Exploring a minibinder against TrbB

On the Escherichia coli protein TrbB, a largely hydrophobic surface spreads across several strands, a helix and nearby loops, with charged and polar side chains among them. A three-helix minibinder of 64 residues is modelled over this surface.

Target sequence: RDEIERLWNPQGMATQPAQPAAGTSARTAKPAPRWFRLSNGRQVNLADWKVVLFMQGHCPYCHQFDPVLKQLAQQYGFSVFSYTLDGQGDTAFPEALPVPPDVMQTFFPNIPVATPTTFLVNVNTLEALPLLQGATDAAGFMARVDTVLQMYGGKKGAK

Starting binder: QSILERDFEIYARMFNGDADSIAFAALLRYASYERREGRKLSPEEIERLRSELEAMYEEYRASQ

Predicted starting complex, target first:
């Protein structure tokens, strides 16, 4: 397990693959910006975030919520990454990844484990912002996204 | 044999070709471990690691 730290040290980064010489983030084209206007007038780029969903295949609230989330992701252009606690995906997210215990401990250190649960995770910093526990409709989810991103102060894409 | 290559192969088989998802899963797990150890990855380290993981996946896929 502690070998993971060694994997993320410069060891793996010291071997430069003979890959296209584009900038590190440009191996594949950088995702097109997905600008979203918050209710306070500020704009955020949703391409900087992933919605991380914790779900179960045997979860009635997930069956209500997960299709709503998938539709919103298509509508607003944000990414969803899904974890499953029971090893099963569902129709909306058939490829949900069985959640590793270390990830569970990071995301649910002092709150009840419940599904569905969502977090906003910044792709550049990997900071995780709690978003919602439980099912909601499309307007409710986007209102929560608006609130959480307004509270997220001062993050900049500093170089 | 690098541990990264073993974990990466497992994820590659599970996700079936989505390099972005594979890299994100590996990074999120690693960042979770680093956080537990009291370390925070910088944005530069995250981007470098992401690029390396995506490149490794593309190389892995080309070898299949």
């Amino acid at each position: 397990r502690d070998e993971i730290e060694r994997l993320w040290n410069p060891q793996g980064m010291a071997t430069q693959p003979a890959q296209p010489a584009a900038g590190t983030s440009a191996r594949t084209a950088k995702p097109a910006p997905r600008w979203f206007r918050l209710s306070n007038g500020r704009q955020v780029n949703l391409a900087d975030w992933k919605v991380v969903l914790f779900m179960q295949g045997h979860c009635p609230y997930c069956h209500q919520f997960d299709p709503v989330l998938k539709q919103l992701a298509q509508q607003y252009g944000f990414s969803v990454f899904s974890y499953t606690l029971d090893g099963q995906g569902d129709t909306a997210f058939p490829e949900a990844l069985p959640v590793p215990p270390d990830v569970m401990q990071t995301f649910f250190p002092n709150i009840p484990v419940a599904t569905p649960t969502t977090f906003l995770v910044n792709v550049n910093t990997l900071e995780a912002l709690p978003l919602l526990q439980g099912a909601t409709d499309a307007a409710g989810f986007m209102a929560r996204v608006d609130t959480v991103l307004q509270m997220y102060g001062g993050k900049k894409g500093a170089k | 044999q690098s541990i990264l290559e073993r974990d990466f192969e497992i994820y590659a088989r599970m996700f079936n070709g989505d390099a972005d998802s594979i890299a994100f899963a590996a990074l999120l797990r690693y960042a979770s471990y680093e956080r537990r150890e009291g370390r925070k990855l910088s944005p530069e380290e995250i981007e470098r690691l992401r690029s390396e993981l995506e490149a490794m996946y593309e190389e892995y896929r080309a070898s299949q």

All structures and binding effects here are inferred by computation, not observed in experiments. Each variant is built from and compared with the parent, the best design so far.

Is binding better after Arg36→Met? Result: slightly better, by prediction, and this becomes the parent. In the binder's second helix, arginine only grazes target Asp102 and Gln105, whereas methionine rests against both. Its flexible, uncharged chain may fit there more easily, though the binder also shifts.

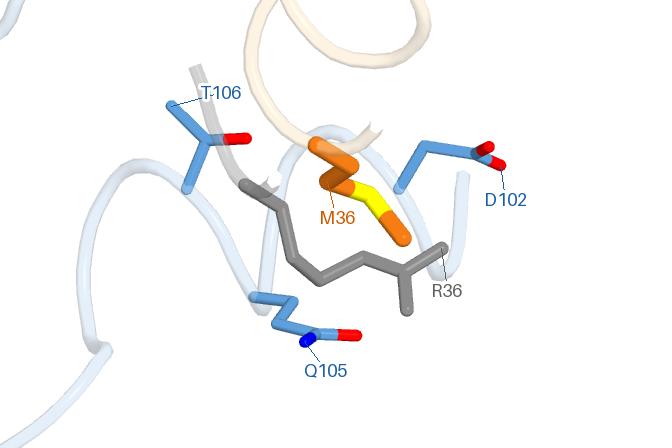
Arg36→Met beside target Asp102, Gln105 and Thr106, with the old side chain gray, the new orange and target residues blue. In every panel, a dashed line is a polar contact in that particular model; only those that persist from model to model count as bonds in the text.

Does Arg29→Asn leave affinity intact? Result: no, predicted affinity drops, and the parent stays. This second-helix arginine touches target Pro100 and Val103 and forms a salt bridge with Asp102; asparagine keeps only Pro100. Binder Arg50 also loses its hydrogen bond to the target backbone, so the cause is uncertain.

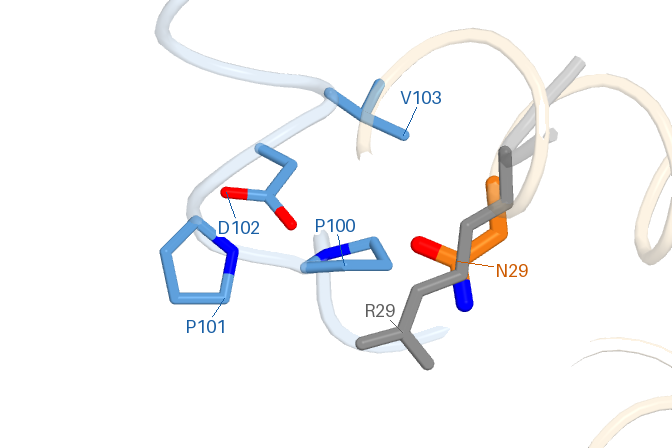
Arg29→Asn with target Pro100, Asp102 and Val103.

Where does Arg35→Lys stand relative to the parent? Result: level in predicted binding, and it is not kept. Both long, positive side chains reach target Thr106 from the second helix, which may make them interchangeable.

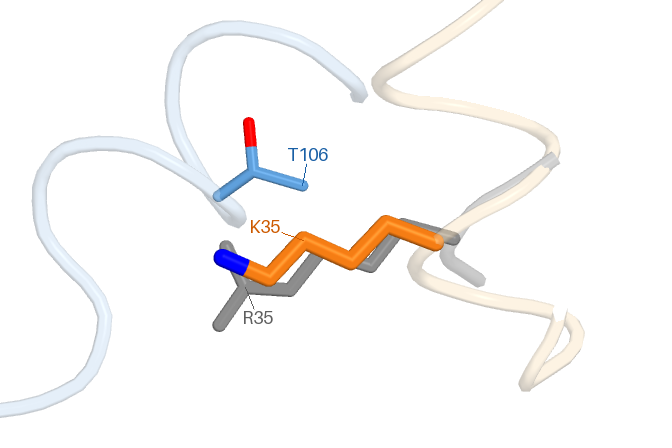
Arg35→Lys near target Thr106, with the old binder overlaid on the new pose.

Does Glu54→Ile make the binder stick better? Result: no, modelled binding is probably worse, so glutamate stays. It lies against target Arg27 from the third helix, while isoleucine finds no lasting partner. A polar side chain may suit that neighbor better, although contacts also change elsewhere.

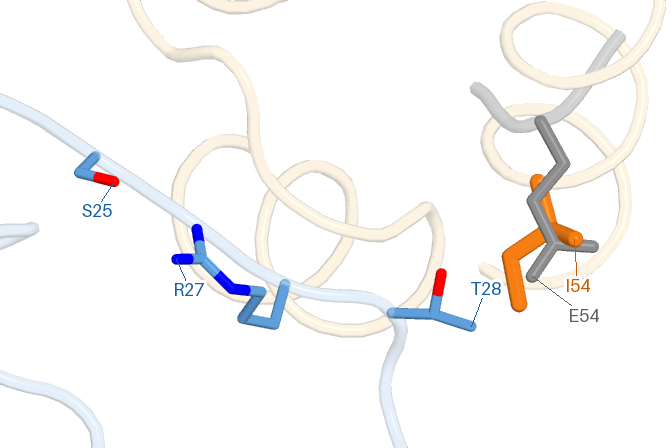
Glu54→Ile with target Ser25, Arg27 and Thr28.

Could Leu27→Ile with Ile46→Leu give a tighter hold? Result: no, the predicted hold stays similar, and neither is kept. In the second helix, Ile27 firms up a marginal contact with target Leu126. In the third, Leu46 meets target Thr125 and Leu126 as isoleucine does. Both substitutions preserve size and hydrophobicity.

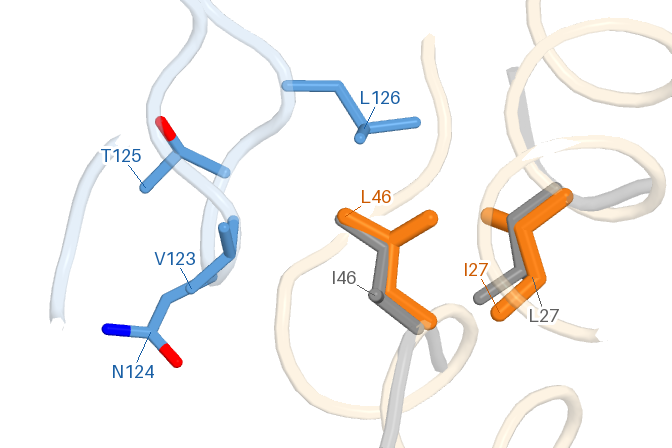
Leu27→Ile and Ile46→Leu along target Val123 to Leu126.

Is binding better after Phe15→Val and Arg39→Leu? Result: no, it is predicted to be far worse, and both are dropped. First-helix Phe15 spans target Phe81 and Leu97, but valine reaches only Leu97, and the binder moves. Binder loop position 39 has no stable partner either way. Valine's short, branched shape may be unsuitable, but neither substitution is tested alone.

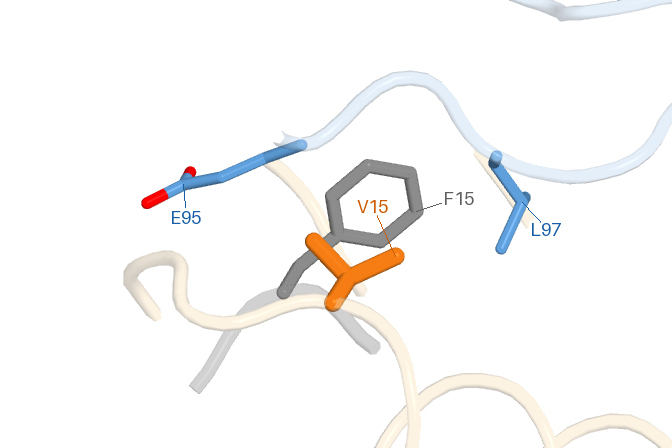
Phe15→Val near target Glu95 and Leu97, with the old binder overlaid on the new pose.

Does Arg29→Glu leave affinity intact? Result: yes, computed affinity is about the same, and the parent stays. Glutamate retains target Pro100 but gives up Val103 and the Asp102 salt bridge. Tolerance of a reversed charge suggests that losing this bridge does not by itself explain the asparagine result.

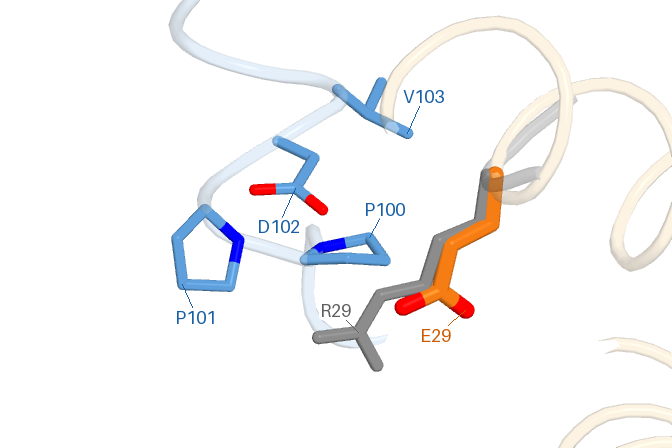
Arg29→Glu with target Pro100, Asp102 and Val103.

Where does Tyr33→Ala stand against the parent? Result: ahead in predicted binding, making it the new parent. Both side chains merely brush target Asp102 from the second helix, so direct contacts do not explain the gain. Removing the bulky ring may let the binder settle differently.

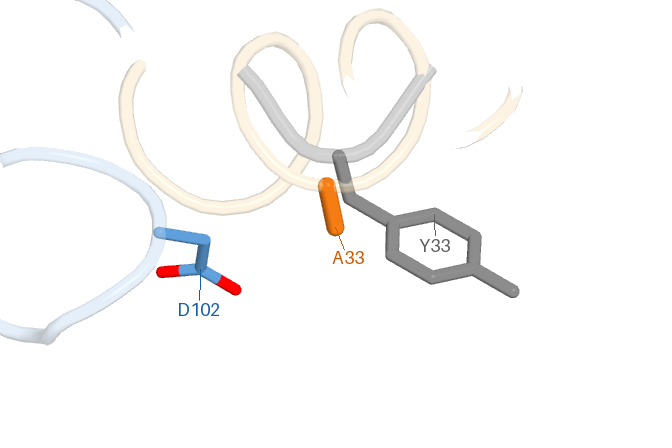
Tyr33→Ala beside target Asp102.

Do Met14→Leu, Phe24→Asp, Arg29→Trp and Pro43→Ser make the binder stick better? Result: no, predicted binding is far worse, and all are discarded. The variant cannot be placed reliably on the target. In the parent, Met14 meets target Leu97, Arg29 pairs with Asp102, and Pro43 skims Asn124. Binder Phe24 nestles among target Lys50, Val52, Phe81 and Val121. Burying a charge there is a plausible culprit, but it is not isolated.

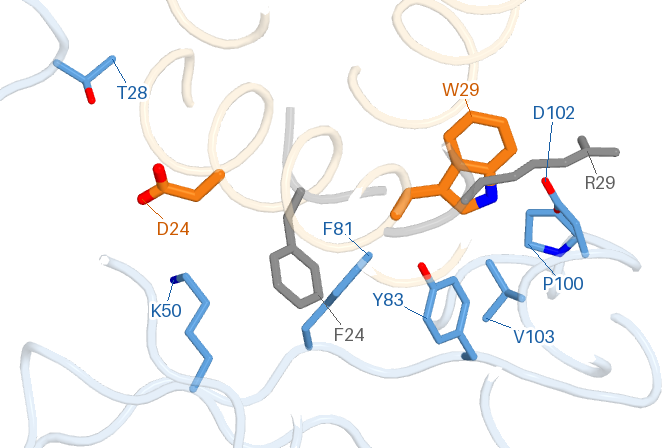
Phe24→Asp and Arg29→Trp with target residues including Lys50, Phe81, Pro100 and Asp102.

Could Ser32→Lys tighten the hold? Result: no, the modelled hold is far looser, so serine stays. This small second-helix residue sits against target Asp102 and Val103. Lysine instead hydrogen-bonds to target Thr106, and the first helix loses contacts with Phe81 and Leu97. The site probably lacks room for a long side chain.

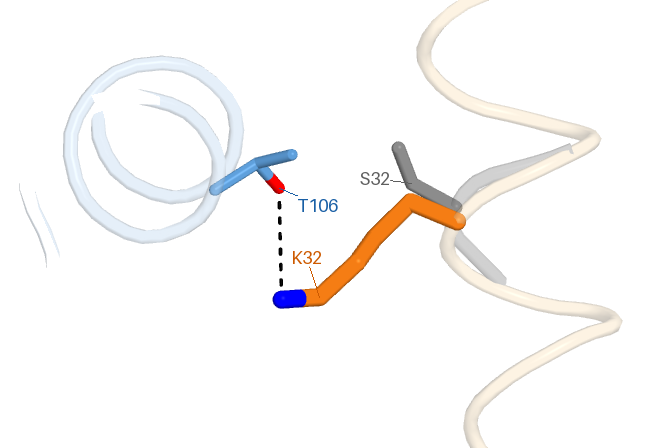
Ser32→Lys near target Thr106, with the old binder overlaid on the new pose.

Is binding better after Phe15→Leu, Leu28→Val, Ala33→Tyr and Arg61→Lys? Result: not better; the prediction is about unchanged, and none is kept. Binder Leu15 retains target Leu97 but loses Phe81, while binder position 28 trades target Tyr83 and Phe107 for Ala18, Gln19 and Val103. The restored tyrosine leans on target Asp102, and the lysine loses arginine's faint contact with target Ser25. Gains and losses may cancel.

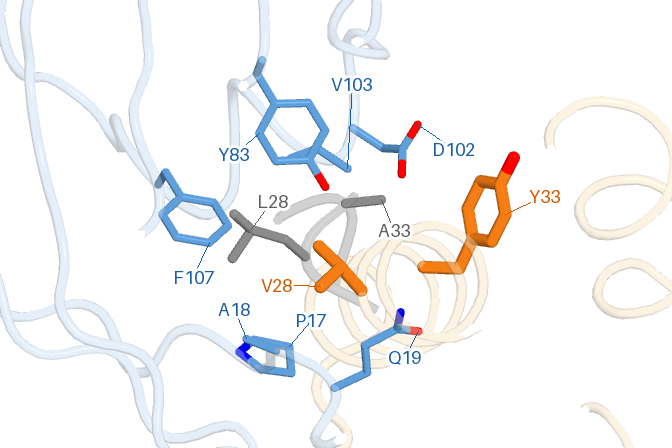
Leu28→Val and Ala33→Tyr with target residues including Gln19, Tyr83, Asp102 and Phe107.

Does Arg29→Asn with Tyr60→Trp leave affinity unchanged? Result: no, predicted affinity rises slightly, and both carry forward. Asparagine again keeps only target Pro100, while neither aromatic residue at third-helix position 60 steadily touches the target. Since asparagine alone hurts an earlier parent, tryptophan or the binder's new Ala33 may matter; the contacts do not say.

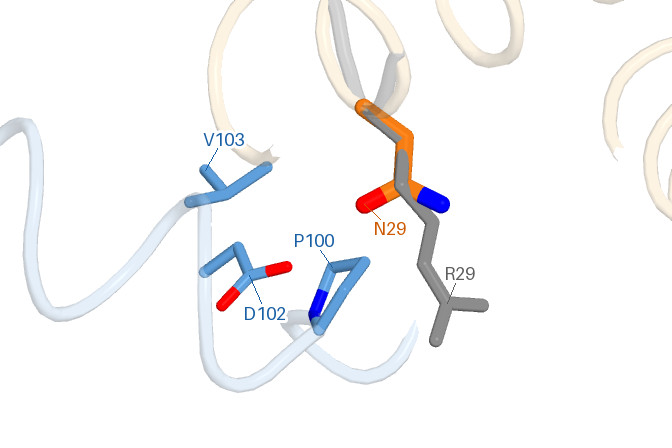
Arg29→Asn near target Pro100, Asp102 and Val103, with the old binder overlaid on the new pose.

Where does Lys40→Tyr stand relative to the parent? Result: level in computed binding, so lysine remains. From a binder loop, it forms a salt bridge with target Glu3 but sits near positive Arg6. Tyrosine engages neither, perhaps removing an attraction and a repulsion together.

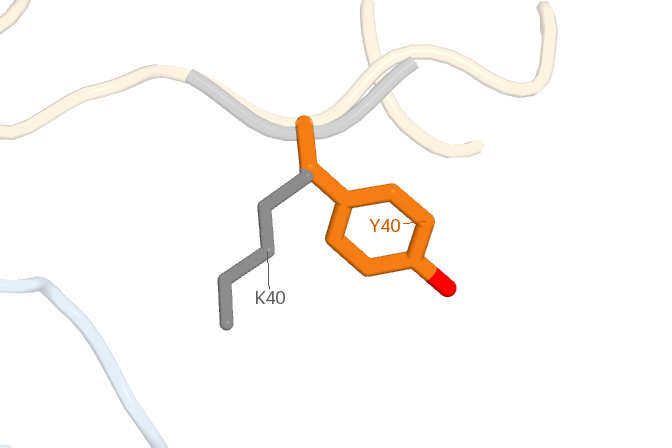
Lys40→Tyr, with the old binder overlaid on the new pose and no target residue close enough to draw.

Do Ala31→Val and Lys40→Ile make the binder stick better? Result: no, predicted binding stays roughly where it is, and the parent stands. Second-helix Val31 meets target Leu126 more fully than alanine, while isoleucine leaves target Glu3 and Arg6 behind. The added hydrophobic contact brings no evident net benefit in this pair.

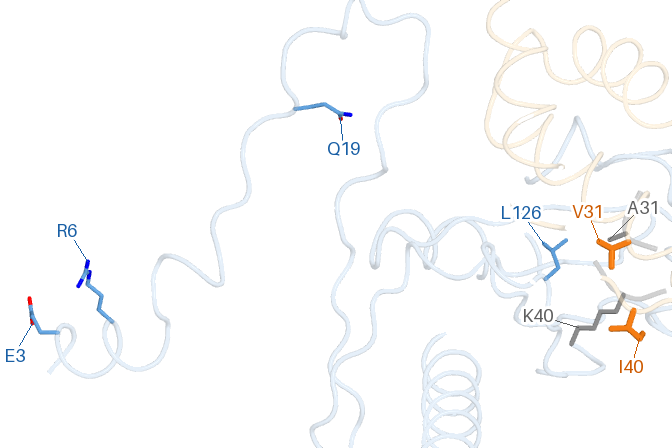
Ala31→Val and Lys40→Ile with target Glu3, Arg6, Gln19 and Leu126.

Could Leu28→Val give a tighter hold? Result: no, the expected hold is similar, and leucine stays. The shorter second-helix side chain exchanges target Tyr83 and Phe107 for Val103, suggesting that one hydrophobic contact can stand in for another here.

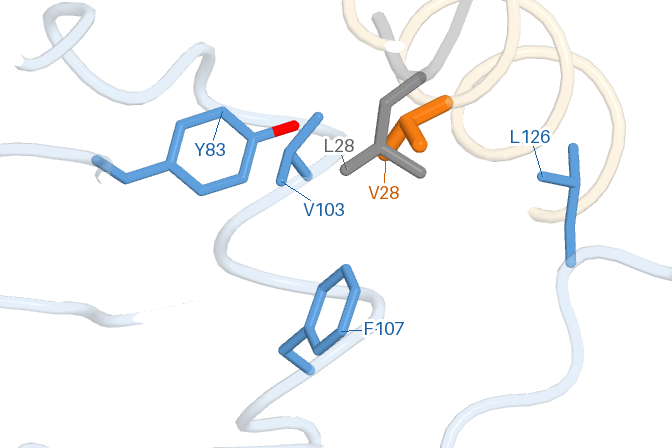
Leu28→Val among target Tyr83, Val103, Phe107 and Leu126.

Is binding better after Phe15→Leu, Asn16→Gly, Ser21→Ala and Ile46→Val? Result: better, yes, by prediction, and all four carry forward. Binder Leu15 keeps target Leu97 and releases Phe81, which second-helix Ala21 now contacts more fully than serine does. Binder Val46 keeps target Leu126 but loses Thr125, and binder loop position 16 still has no steady partner. Alanine's methyl group may suit the aromatic ring, but credit belongs to the set.

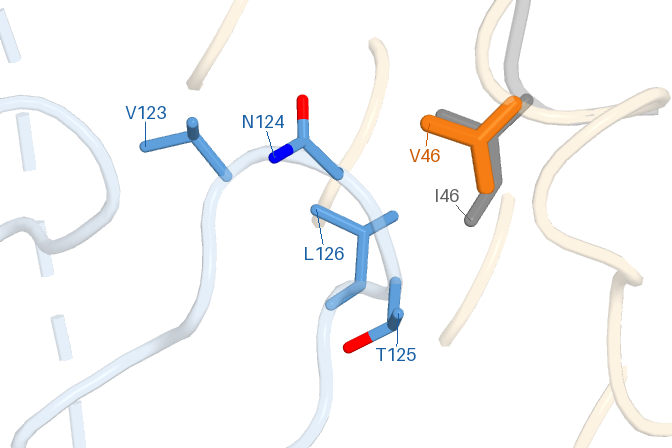
Ile46→Val along target Val123 to Leu126.

Does Ile3→Thr leave affinity intact? Result: no, predicted affinity drops sharply, and the parent stays. First-helix Ile3 has no stable target contact, whereas threonine hydrogen-bonds to target Glu3. The binder shifts, and its Ala21 leaves target Phe81. The new bond may favor a poorer placement, or isoleucine may support the binder's own fold.

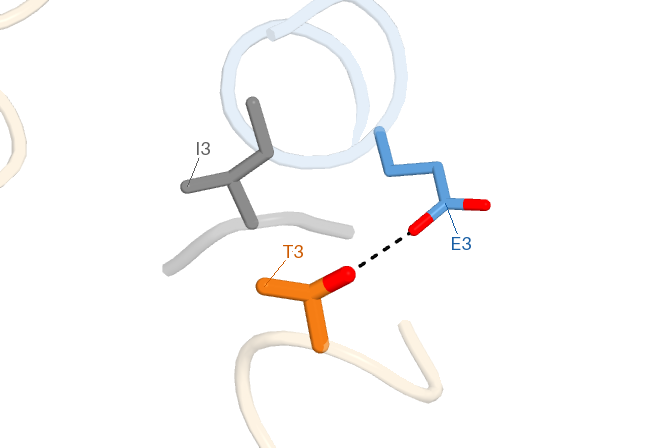
Ile3→Thr beside target Glu3.

The best design overall combines Phe15→Leu, Asn16→Gly, Ser21→Ala, Arg29→Asn, Tyr33→Ala, Arg36→Met, Ile46→Val and Tyr60→Trp. It is predicted to bind far better than the starting binder, with a confidently modelled interface.

Final binder: QSILERDFEIYARMLGGDADAIAFAALLNYASAERMEGRKLSPEEVERLRSELEAMYEEWRASQ

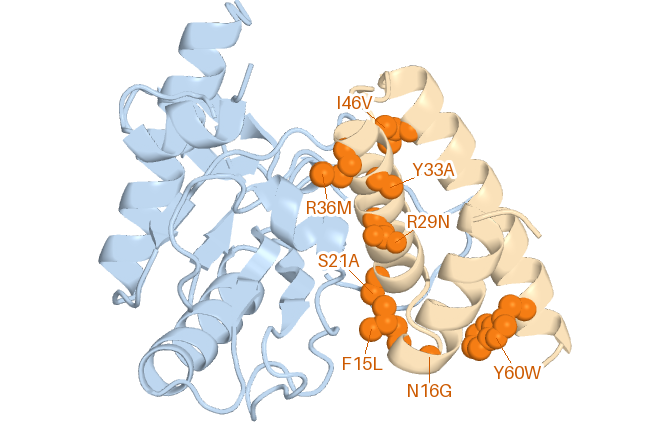
The final complex, with the target pale blue, the binder pale orange and side chains that differ from the start as orange spheres.

The predictions favor a hydrophobic center on the binder's second helix. Aromatic Phe24 lies against target Val52, Phe81 and Val121, small Ala21 and Ala25 against Phe81, and Leu28 against Tyr83 and Phe107, with valine tolerated in its place. On the flanks, binder Tyr11, Met14 and Leu15 cover target Leu97, and an aliphatic residue at binder position 46 meets target Leu126. Binder Asp20 adds a salt bridge to target Lys50, and binder Arg50 a hydrogen bond to the backbone of target Val123.

Near the target helix, the predictions favor small residues at binder positions 32 and 33 and, slightly, methionine at 36; a salt bridge from 29 appears optional. They argue against lysine at 32, threonine at 3 and probably isoleucine at 54. Aspartate at 24 and valine at 15 also deserve caution, though each is seen only alongside other substitutions.